# Tuning a nanobody against the repressor AseR

The target is the HTH-type transcriptional repressor AseR from Gammaproteobacteria.

Target sequence: MDARSTVPEYEIDEPSAGFSPIVLFRALSDELRLITLLLIRRERELCVCELTEAFEVSQPKVSRHLAILRDTGLVATERRGQWVYYSINPDLPAWVLRVLDETAAHNEALIQSPLAKLGALAERSAPRCS

Starting nanobody, numbered sequentially along the chain: QVQLVESGGGLVQAGGSLRLSCAASGRDTIIAIMGWFRQAPGKERDIVAAINLIINKTYYADSVKGRFTISRDNAKNTVYLQMNSLKPEDTAVYYCNARALRAADFEYVESWGQGTQVTVSS

Predicted structure:
Amino acid sequence: MDARSTVPEYEIDEPSAGFSPIVLFRALSDELRLITLLLIRRERELCVCELTEAFEVSQPKVSRHLAILRDTGLVATERRGQWVYYSINPDLPAWVLRVLDETAAHNEALIQSPLAKLGALAERSAPRCS
Amino acid sequence: QVQLVESGGGLVQAGGSLRLSCAASGRDTIIAIMGWFRQAPGKERDIVAAINLIINKTYYADSVKGRFTISRDNAKNTVYLQMNSLKPEDTAVYYCNARALRAADFEYVESWGQGTQVTVSS
């Protein structure tokens, strides 16, 4: 809900809650952060252990990039038991989501390997984050 | 590195008000989150309030909700903590904190102020 909608009669082109393009593109200028964000968008939500398996990099490195994505407002978090799940921030303006979706649509090879590894995790019938 | 300068502490009677300020300065950084922590003698340093300067979202510890308000100066990297209805339990050293991203490499850095004493007498 946009809390700034207080004069509907004169609200013709109220800008979406702004998101800095500079912040967005700087956040996405790291390959791991870009792929992480695209995976989260596609999978709806992921936790650090799933991302660690998908990238085969250390959990502290994955956690550092997730913190950057959270602190810049690109992802939101939800605690479920001992695990934190990351999802795309639902308050992001549509143009940001379109940038992510267009990037994914035209660069499928970028996420192919980590996406396949996420699929292999699901096929092993193990809890994703136990 | 981000440098933080706090001001506004002091002695006040219970029920009174104080306004803390924290001015941030630094080279080539994007300051993402600024906030206030407090530490009473013999206690851990606990979060009081924070504001995400990128998305303008605020966070408050339960113990201060409804009494404290964090805000920002849009023209500068300065945040304020308006503390109303102060209680003796609010007595502590209050520290400003900033979490920032260096523009050149987008590496995360955290900075702390030197602290300002707030004393609430009964």
């Amino acid at each position: 809900m946009d809390a700034r909608s207080t004069v509907p009669e004169y609200e013709i082109d109220e800008p979406s809650a702004g998101f800095s393009p500079i912040v967005l593109f700087r956040a996405l200028s790291d390959e791991l952060r870009l792929i992480t964000l695209l995976l989260i968008r596609r999978e709806r939500e992921l936790c650090v252990c799933e991302l660690t398996e998908a990238f085969e990099v250390s959990q502290p490195k994955v956690s550092r990039h997730l913190a950057i994505l959270r602190d810049t407002g690109l992802v939101a978090t939800e605690r479920r038991g001992q695990w934190v799940y990351y999802s795309i921030n639902p308050d992001l303006p549509a143009w940001v989501l379109r940038v992510l979706d267009e990037t994914a649509a035209h660069n499928e090879a970028l996420i192919q390997s980590p996406l396949a590894k996420l699929g292999a995790l699901a096929e092993r019938s193990a809890p994703r984050c136990s | 590195q981000v440098q933080l300068v706090e001001s506004g502490g002091g002695l006040v009677q219970a029920g009174g008000s104080l306004r803390l300020s924290c001015a941030a300065s630094g080279r080539d950084t994007i300051i993402a989150i600024m906030g206030w922590f407090r530490q009473a003698p013999g206690k851990e340093r606990d979060i009081v309030a924070a504001i995400n300067l990128i998305i303008n979202k605020t966070y408050y510890a339960d113990s201060v909700k409804g009494r404290f308000t964090i805000s920002r100066d849009n023209a500068k990297n300065t945040v304020y903590l308006q503390m109303n209805s102060l209680k003796p339990e609010d007595t502590a050293v209050y520290y400003c904190n900033a979490r920032a991203l260096r523009a050149a490499d987008f590496e995360y850095v955290e900075s702390w102020g030197q602290g300002t004493q707030v004393t609430v007498s009964s």

All structures and binding effects here are computed rather than measured, so they may be mistaken.

## Step 1: p.Ile54Lys and p.Arg99Tyr

The starting nanobody is our first reference. Its Ile54, in CDR2, rests on target Thr72, while Arg99, in CDR3, forms a salt bridge with target Asp71 near the like-charged Arg70. What happens with lysine at 54 and tyrosine at 99?

Prediction: The pair ranks lower and is dropped. No reliable pose emerges, but losing both a hydrophobic contact and a salt bridge could explain the decline.

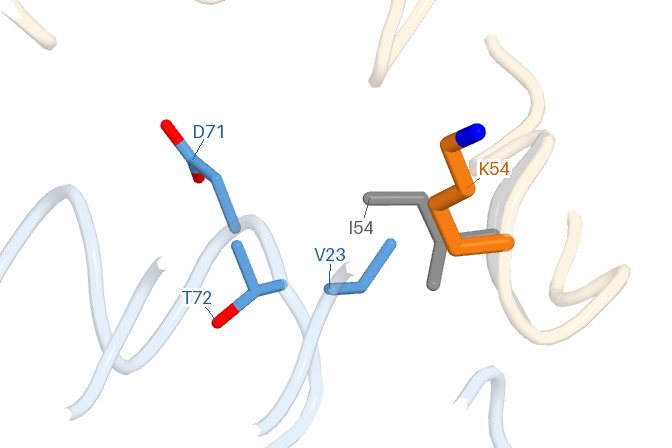
p.Ile54Lys overlaid on the reference pose near Val23, Asp71 and Thr72, with the old side chain gray, the new one orange and target residues blue. Only one of the repeated predictions is pictured each time, with dashes for its possible hydrogen bonds; the text follows the consensus of the predictions, so the two can differ.

## Step 2: p.Leu101Val and p.Ala103Arg

In CDR3, Leu101 packs against target Ile68 and Ala103 grazes target Arg26. How does the nanobody fare if the first shrinks and the second grows?

Prediction: Its rank is essentially unchanged, so the reference stays. Val101 still meets Ile68, and Arg103 makes a backbone hydrogen bond to Arg26. The pose shifts, bringing binder Ile54 and Ile55 onto target Phe19 and binder Ala32 onto target Asp71. Binder Tyr108 stops packing on Asp71, which may offset the gains.

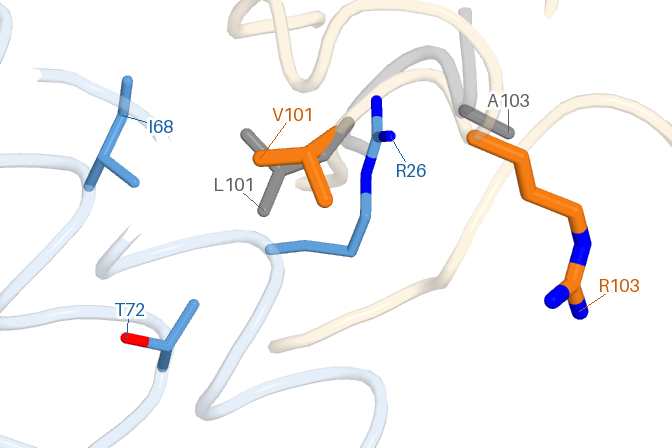
p.Leu101Val and p.Ala103Arg with target Arg26, Ile68 and Thr72.

## Step 3: p.Ile55Trp and p.Leu101Tyr

CDR2's Ile55 only brushes target Thr72 and Gly73, and Leu101 lies against target Ile68. Is there room for an aromatic ring at each?

Prediction: Binding is predicted to be much worse, and both mutations are discarded. The pose is too uncertain to read, though crowding by either ring is plausible.

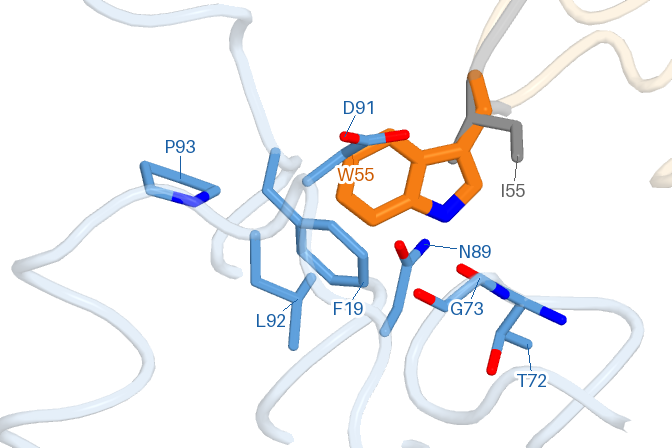
p.Ile55Trp overlaid on the reference pose near target Phe19, Thr72, Gly73 and Asn89.

## Step 4: p.Leu101Val, p.Arg102Ser and p.Ala103Arg

This step again alters Leu101, on target Ile68, and Ala103, beside target Arg26. Does it matter if Arg102, which has no steady target contact, also becomes serine?

Prediction: The rank hardly moves, and nothing is kept. In a shifted pose, Val101 and Ser102 make only glancing contacts, while binder Arg103 and Ala104 form backbone hydrogen bonds to Arg26. Binder Ile54 reaches target Phe19, and binder Lys57 pairs with target Asp91. These additions bring no clear benefit.

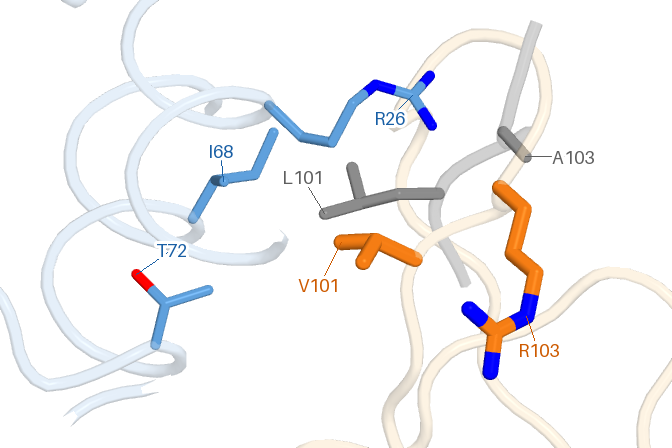
p.Leu101Val and p.Ala103Arg in the triple variant, with target Arg26, Ile68 and Thr72.

## Step 5: p.Ile33Val and p.Ala103Arg

Ile33, in CDR1, packs against target Asp71, and Ala103 sits at the edge of target Arg26. What comes of pairing a shorter side chain at 33 with arginine at 103?

Prediction: The modelled interaction gets stronger, and this becomes the reference. Val33 keeps the Asp71 contact and Arg103 gains the backbone bond to Arg26. As the pose shifts, binder Ala32 meets Asp71, and binder Ile54 and Ile55 meet target Phe19. Step 2 gained the same contacts without improving, so they cannot be the whole explanation.

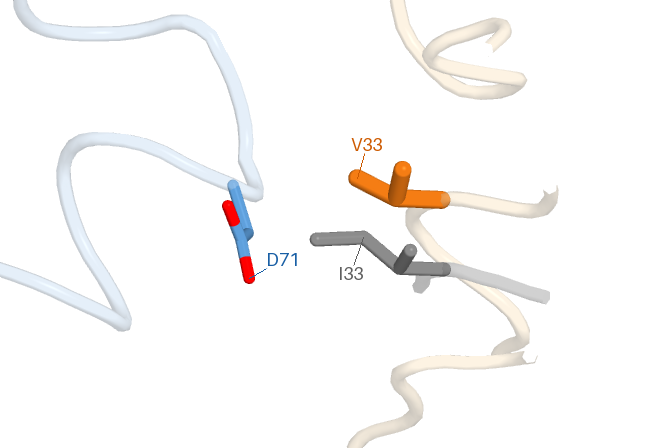
p.Ile33Val beside target Asp71.

## Step 6: p.Ile31Leu, p.Ala32Leu and p.Val109Ile

CDR1's Ala32 touches target Asp71, whereas Ile31 and CDR3's Val109 have no lasting target contact. What do three hydrophobic replacements do?

Prediction: Together they are predicted to stabilize the complex, and all three enter the reference. Leu32 spans target Asp71 and Thr72, while Leu31 and Ile109 still lack steady contacts. Binder Tyr108 gains packing on target Ala67 and Ile68, and binder Phe106 leaves Thr72. Leucine's longer reach at 32 is a reasonable explanation, though it is not tested alone.

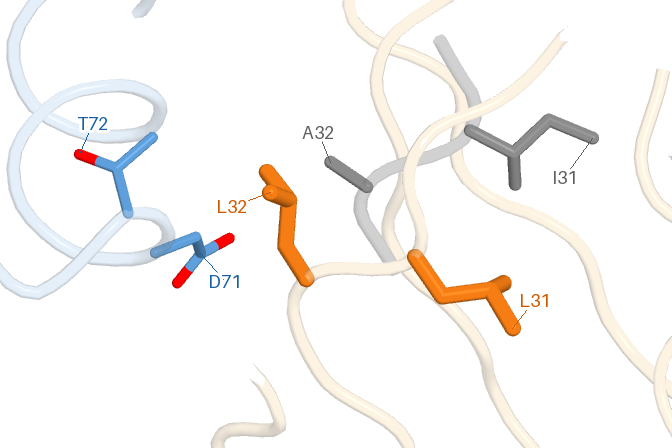
p.Ala32Leu and p.Ile31Leu with target Asp71 and Thr72.

## Step 7: p.Ile55Leu

Binder Ile55 now lies against target Phe19 and Gly73. Can its isomer leucine do the same job?

Prediction: Predicted binding is weaker, so isoleucine stays. Leu55 retains Gly73 but loses Phe19. The two side chains are equally large, which suggests that the position of the branch matters for meeting the aromatic ring.

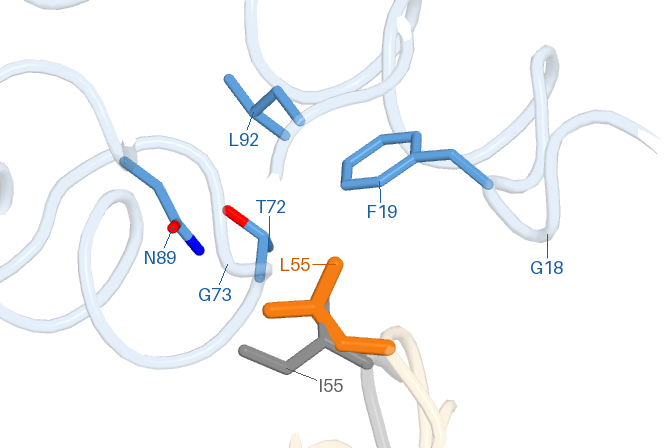
p.Ile55Leu among target Gly18, Phe19, Thr72 and Gly73.

## Step 8: p.Val33Arg

Binder Val33 packs on the negatively charged target Asp71. How does a positive arginine do in its place?

Prediction: This mutation is predicted to destabilize the complex and is set aside. The pose shifts, and the new arginine ends up near target Arg70 with no salt bridge to Asp71. Lost packing and repulsion between like charges probably both contribute.

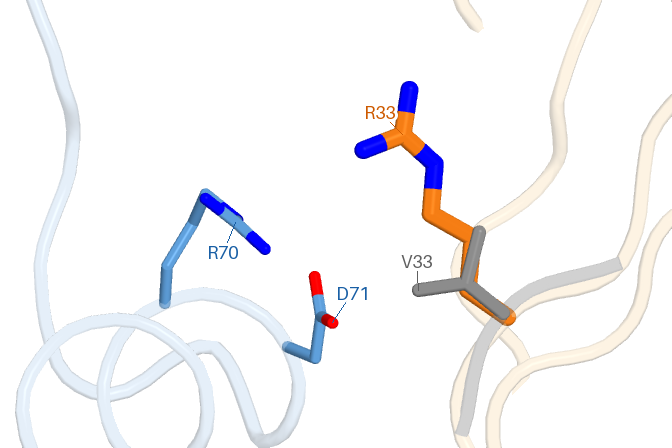
p.Val33Arg with target Arg70 and Asp71.

## Step 9: p.Leu101Val

Binder Leu101 still packs against target Ile68. What does valine do here as a lone mutation in the current reference?

Prediction: The variant is predicted to bind better and becomes the reference. Val101 makes only slight contact with Ile68, so added packing is not the reason. The pose shifts, perhaps because a compact side chain lets CDR3 settle. The same mutation came with no net gain in steps 2 and 4, so its value seems to depend on the surrounding sequence.

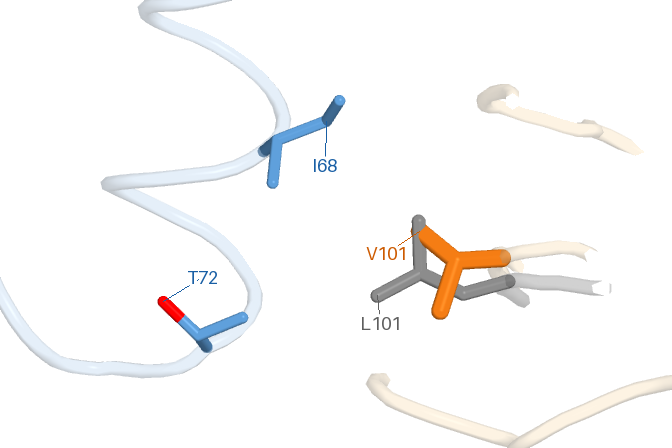
p.Leu101Val near target Ile68 and Thr72.

## Step 10: p.Val101Trp

Binder Val101 only skims target Ile68. What if the much larger tryptophan occupies this spot?

Prediction: The modelled interaction gets weaker, and valine is retained. Trp101 packs widely, against target Val23, Arg26, Ala27, Ile68 and Thr72. But the pose moves: binder Phe106 loses Ala27 and Ile68, and binder Arg103 loses its backbone bond to Arg26. The ring appears to win its contacts by displacing more useful ones.

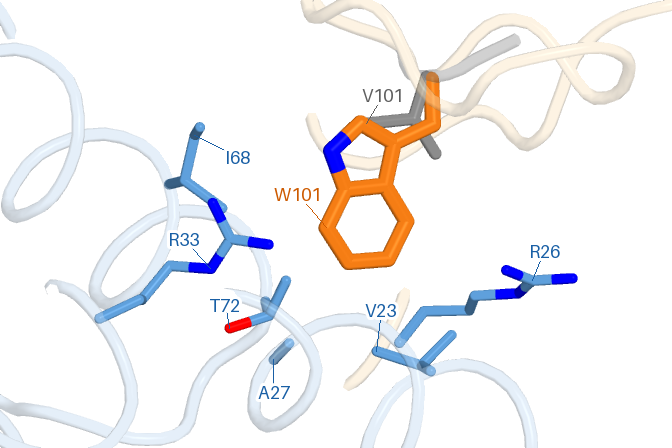
p.Val101Trp with target Val23, Arg26, Ala27, Ile68 and Thr72, the old binder overlaid on the new pose.

## Step 11: p.Phe106Glu and p.Tyr108Asn

In CDR3, Phe106 covers target Arg26, Ala27 and Ile68. Tyr108 packs on target Ala67, Ile68 and Asp71, and hydrogen-bonds to Arg70 and Asp71. Can polar side chains stand in for these rings?

Prediction: The pair ranks far lower and is rejected. In a shifted pose, Glu106 forms salt bridges with target Arg26 and Arg33 but sits near the like-charged Asp30. Asn108 keeps only Ile68, which binder Val101 now also packs against. The new ion pairs apparently cannot replace the lost aromatic packing and hydrogen bonds.

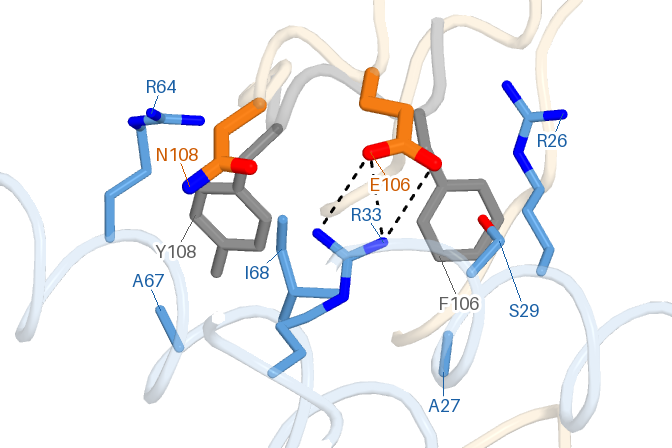
p.Phe106Glu and p.Tyr108Asn with target Arg26, Ala27, Arg33, Ala67 and Ile68.

## Step 12: p.Leu31Ile, p.Leu32Ala and p.Arg103Ala

Binder Leu31 has no steady partner, Leu32 touches target Asp71 and Thr72, and Arg103 bonds to target Arg26. What follows when all three revert to their starting residues?

Prediction: Predicted binding is much weaker, so the reference stands. Ala32 loses Thr72 and binder Tyr108 loses its bond to target Arg70, although binder Val101 gains packing on target Ile68 and binder Phe106 on Thr72. Ala103 keeps the backbone bond, so that bond does not require arginine. Suspicion falls on position 32, but the three effects cannot be separated.

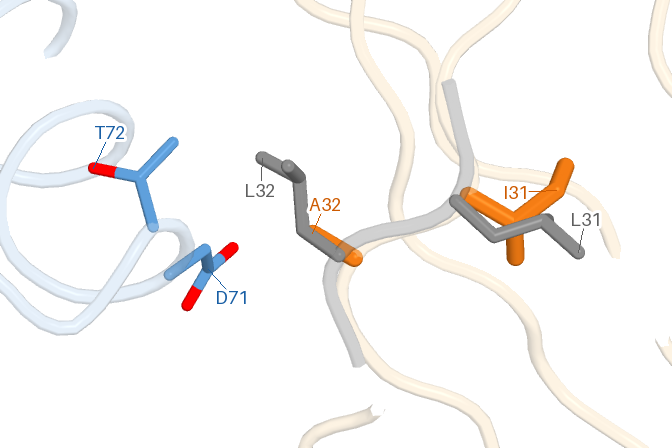
p.Leu32Ala and p.Leu31Ile with target Asp71 and Thr72.

## Step 13: p.Asn56Leu and p.Arg103Lys

CDR2's Asn56 lightly touches target Ser16, and Arg103 holds its backbone bond to target Arg26. How do leucine and lysine compare?

Prediction: Predicted binding stays about level, and the reference is unchanged. Leu56 has no steady contact, and Lys103 preserves the bond. This fits a marginal role for position 56 and a main-chain interaction at 103.

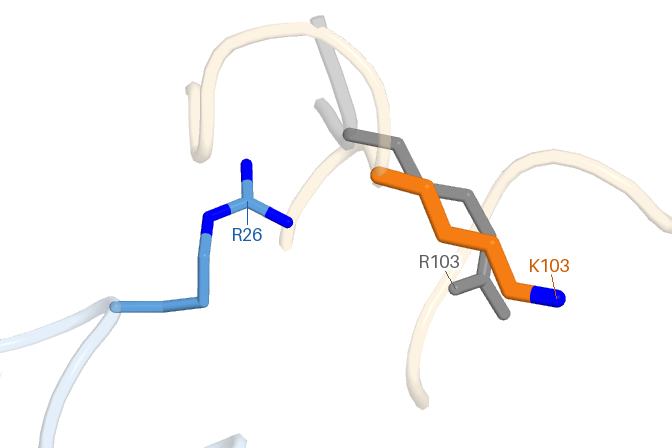
p.Arg103Lys beside target Arg26.

## Step 14: p.Asn52Trp and p.Tyr108Trp

CDR2's Asn52 hydrogen-bonds to the backbone of target Asp71, while Tyr108 lies across target Ala67, Ile68 and Asp71 and bonds to Arg70 and Asp71. What is the effect of tryptophan at both?

Prediction: The variant ranks about equal and is not adopted. Trp52 packs on Asp71 and bonds to the Arg70 backbone. Trp108 keeps Ala67, Ile68 and the Asp71 hydrogen bond, while binder Ile54 loses target Thr72. Like tyrosine, tryptophan combines a ring with a hydrogen-bond donor, which may be why it is tolerated at 108.

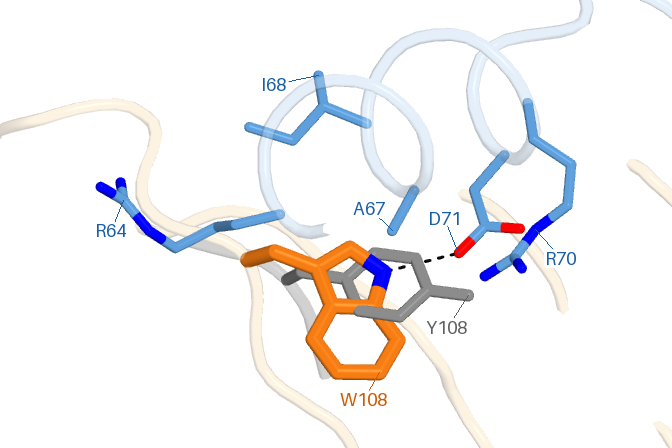
p.Tyr108Trp with target Ala67, Ile68, Arg70 and Asp71.

## Step 15: p.Val101Met and p.Tyr108Ile

Binder Val101 grazes target Ile68, and Tyr108 supplies both packing and hydrogen bonds between target Ala67 and Asp71. How do two nonaromatic, hydrophobic residues perform?

Prediction: They are predicted to destabilize the complex greatly, and neither is kept. Met101 just reaches target Thr72, and Ile108 holds only Ile68. As in step 10, the pose shifts, binder Phe106 loses target Ala27 and Ile68, and binder Arg103 loses its bond. Extra length at 101 may be compounding the loss of tyrosine's contacts.

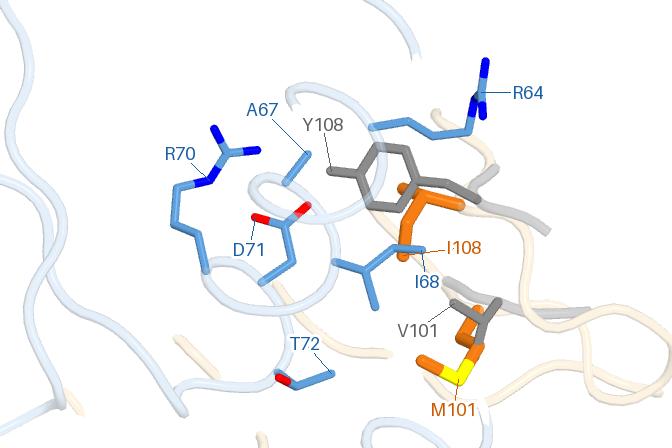
p.Tyr108Ile and p.Val101Met with target Ala67, Ile68, Arg70, Asp71 and Thr72.

## Step 16: p.Tyr108Arg and p.Ile109Tyr

Binder Tyr108 hydrogen-bonds to both target Arg70 and Asp71, while its neighbor Ile109 has no steady contact. What happens with a positive charge at 108 and a ring at 109?

Prediction: The design is predicted to bind far worse and is left behind. Arg108 packs on target Ala67 and Ile68 and forms a salt bridge with Asp71, but it also approaches Arg70. Tyr109 finds no steady partner, and the pose shifts, putting binder Phe106 on target Thr72. Repulsion from Arg70 may outweigh the salt bridge, echoing step 8.

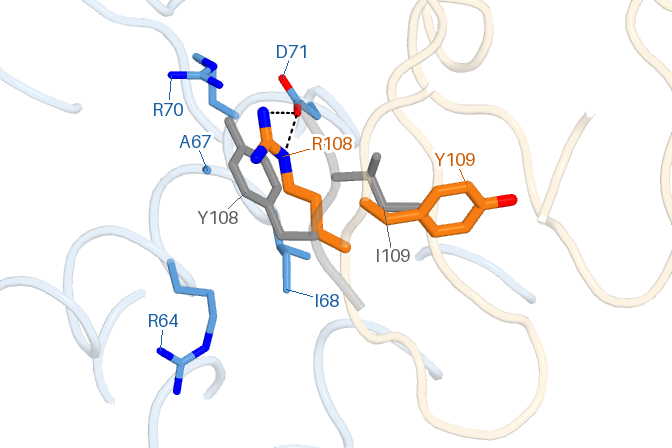
p.Tyr108Arg and p.Ile109Tyr with target Ala67, Ile68, Arg70 and Asp71.

## Step 17: p.Leu32Thr, p.Ile54Phe and p.Arg103Glu

Binder Leu32 rests on target Asp71 and Thr72, Ile54 on target Phe19, Val23 and Thr72, and Arg103 bonds to target Arg26. How does a change in all three CDRs play out?

Prediction: The modelled interaction gets far weaker, so the reference remains. Without a trustworthy pose, the cause is unclear. Reduced packing at 32, crowding at 54 and the reversed charge at 103 are all candidates.

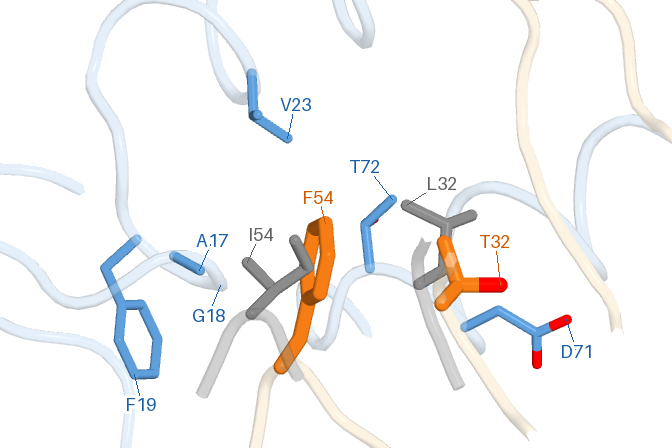
p.Ile54Phe and p.Leu32Thr overlaid on the reference pose near target Phe19, Val23, Asp71 and Thr72.

## Step 18: p.Asn56Gln, p.Val101Ser and p.Ala104Ile

Binder Asn56, Val101 and Ala104 only brush target Ser16, Ile68 and Arg26, respectively. How sensitive are such lightly engaged positions?

Prediction: This variant ranks much lower and is not carried forward. Gln56 grazes target Glu14, Ser101 has no steady contact, and Ile104 stays at the edge of Arg26. The pose shifts, and binder Phe106 gains target Thr72. These small contact changes do not explain the drop, though positions 101 and 104 might help shape CDR3.

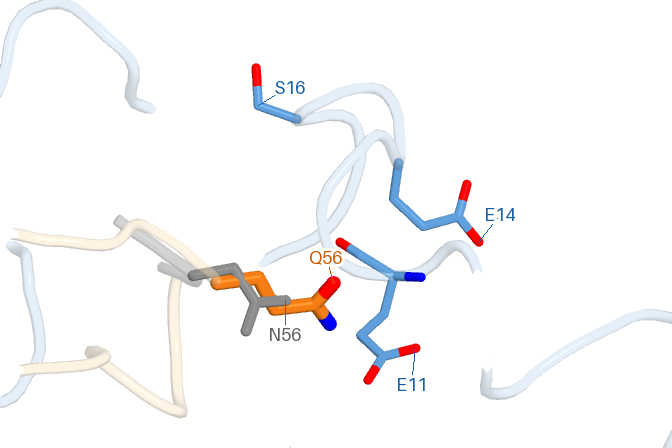
p.Asn56Gln near target Glu11, Glu14 and Ser16.

## The resulting nanobody

The best design is the reference from step 9, which ranks far above the start and has a confidently predicted interface. It carries p.Ile31Leu, p.Ala32Leu, p.Ile33Val, p.Leu101Val, p.Ala103Arg and p.Val109Ile.

Final sequence: QVQLVESGGGLVQAGGSLRLSCAASGRDTILLVMGWFRQAPGKERDIVAAINLIINKTYYADSVKGRFTISRDNAKNTVYLQMNSLKPEDTAVYYCNARAVRRADFEYIESWGQGTQVTVSS

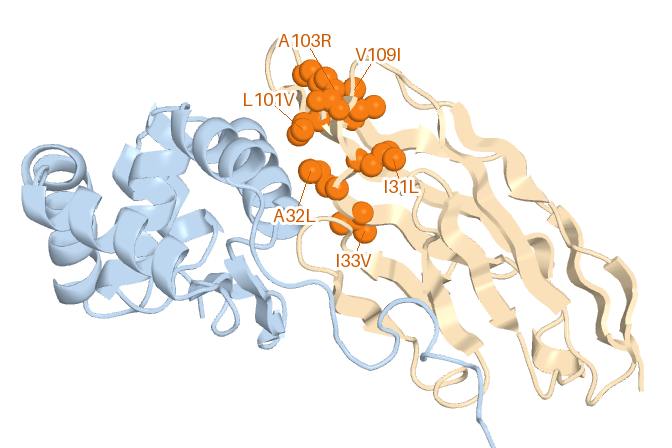
The final complex, with the target pale blue, the binder pale orange and side chains that differ from the start as orange spheres.

## What AseR wants from a binder

The predictions favor a binder that surrounds target Asp71. Binder Leu32 and Val33 pack against it, Asn52 bonds to its backbone, and Arg99 supplies a salt bridge.

They also favor two aromatic residues in CDR3. Phe106 covers target Arg26, Ala27 and Ile68, while position 108 suits a ring that can donate a hydrogen bond to Asp71: tyrosine, or possibly tryptophan. Nearby, compact, hydrophobic valine does best at 101, and position 103 contributes a backbone bond to Arg26, with arginine and lysine appearing comparable.

In CDR2, the models favor isoleucines at 54 and 55 against target Phe19, where even leucine at 55 loses contact. Binder Lys57 adds a salt bridge to target Asp91.

The predictions argue against bulk at 101, nonaromatic replacements at 106 and 108, and new positive charges at 33 or 108, where reaching for Asp71 also means approaching target Arg70.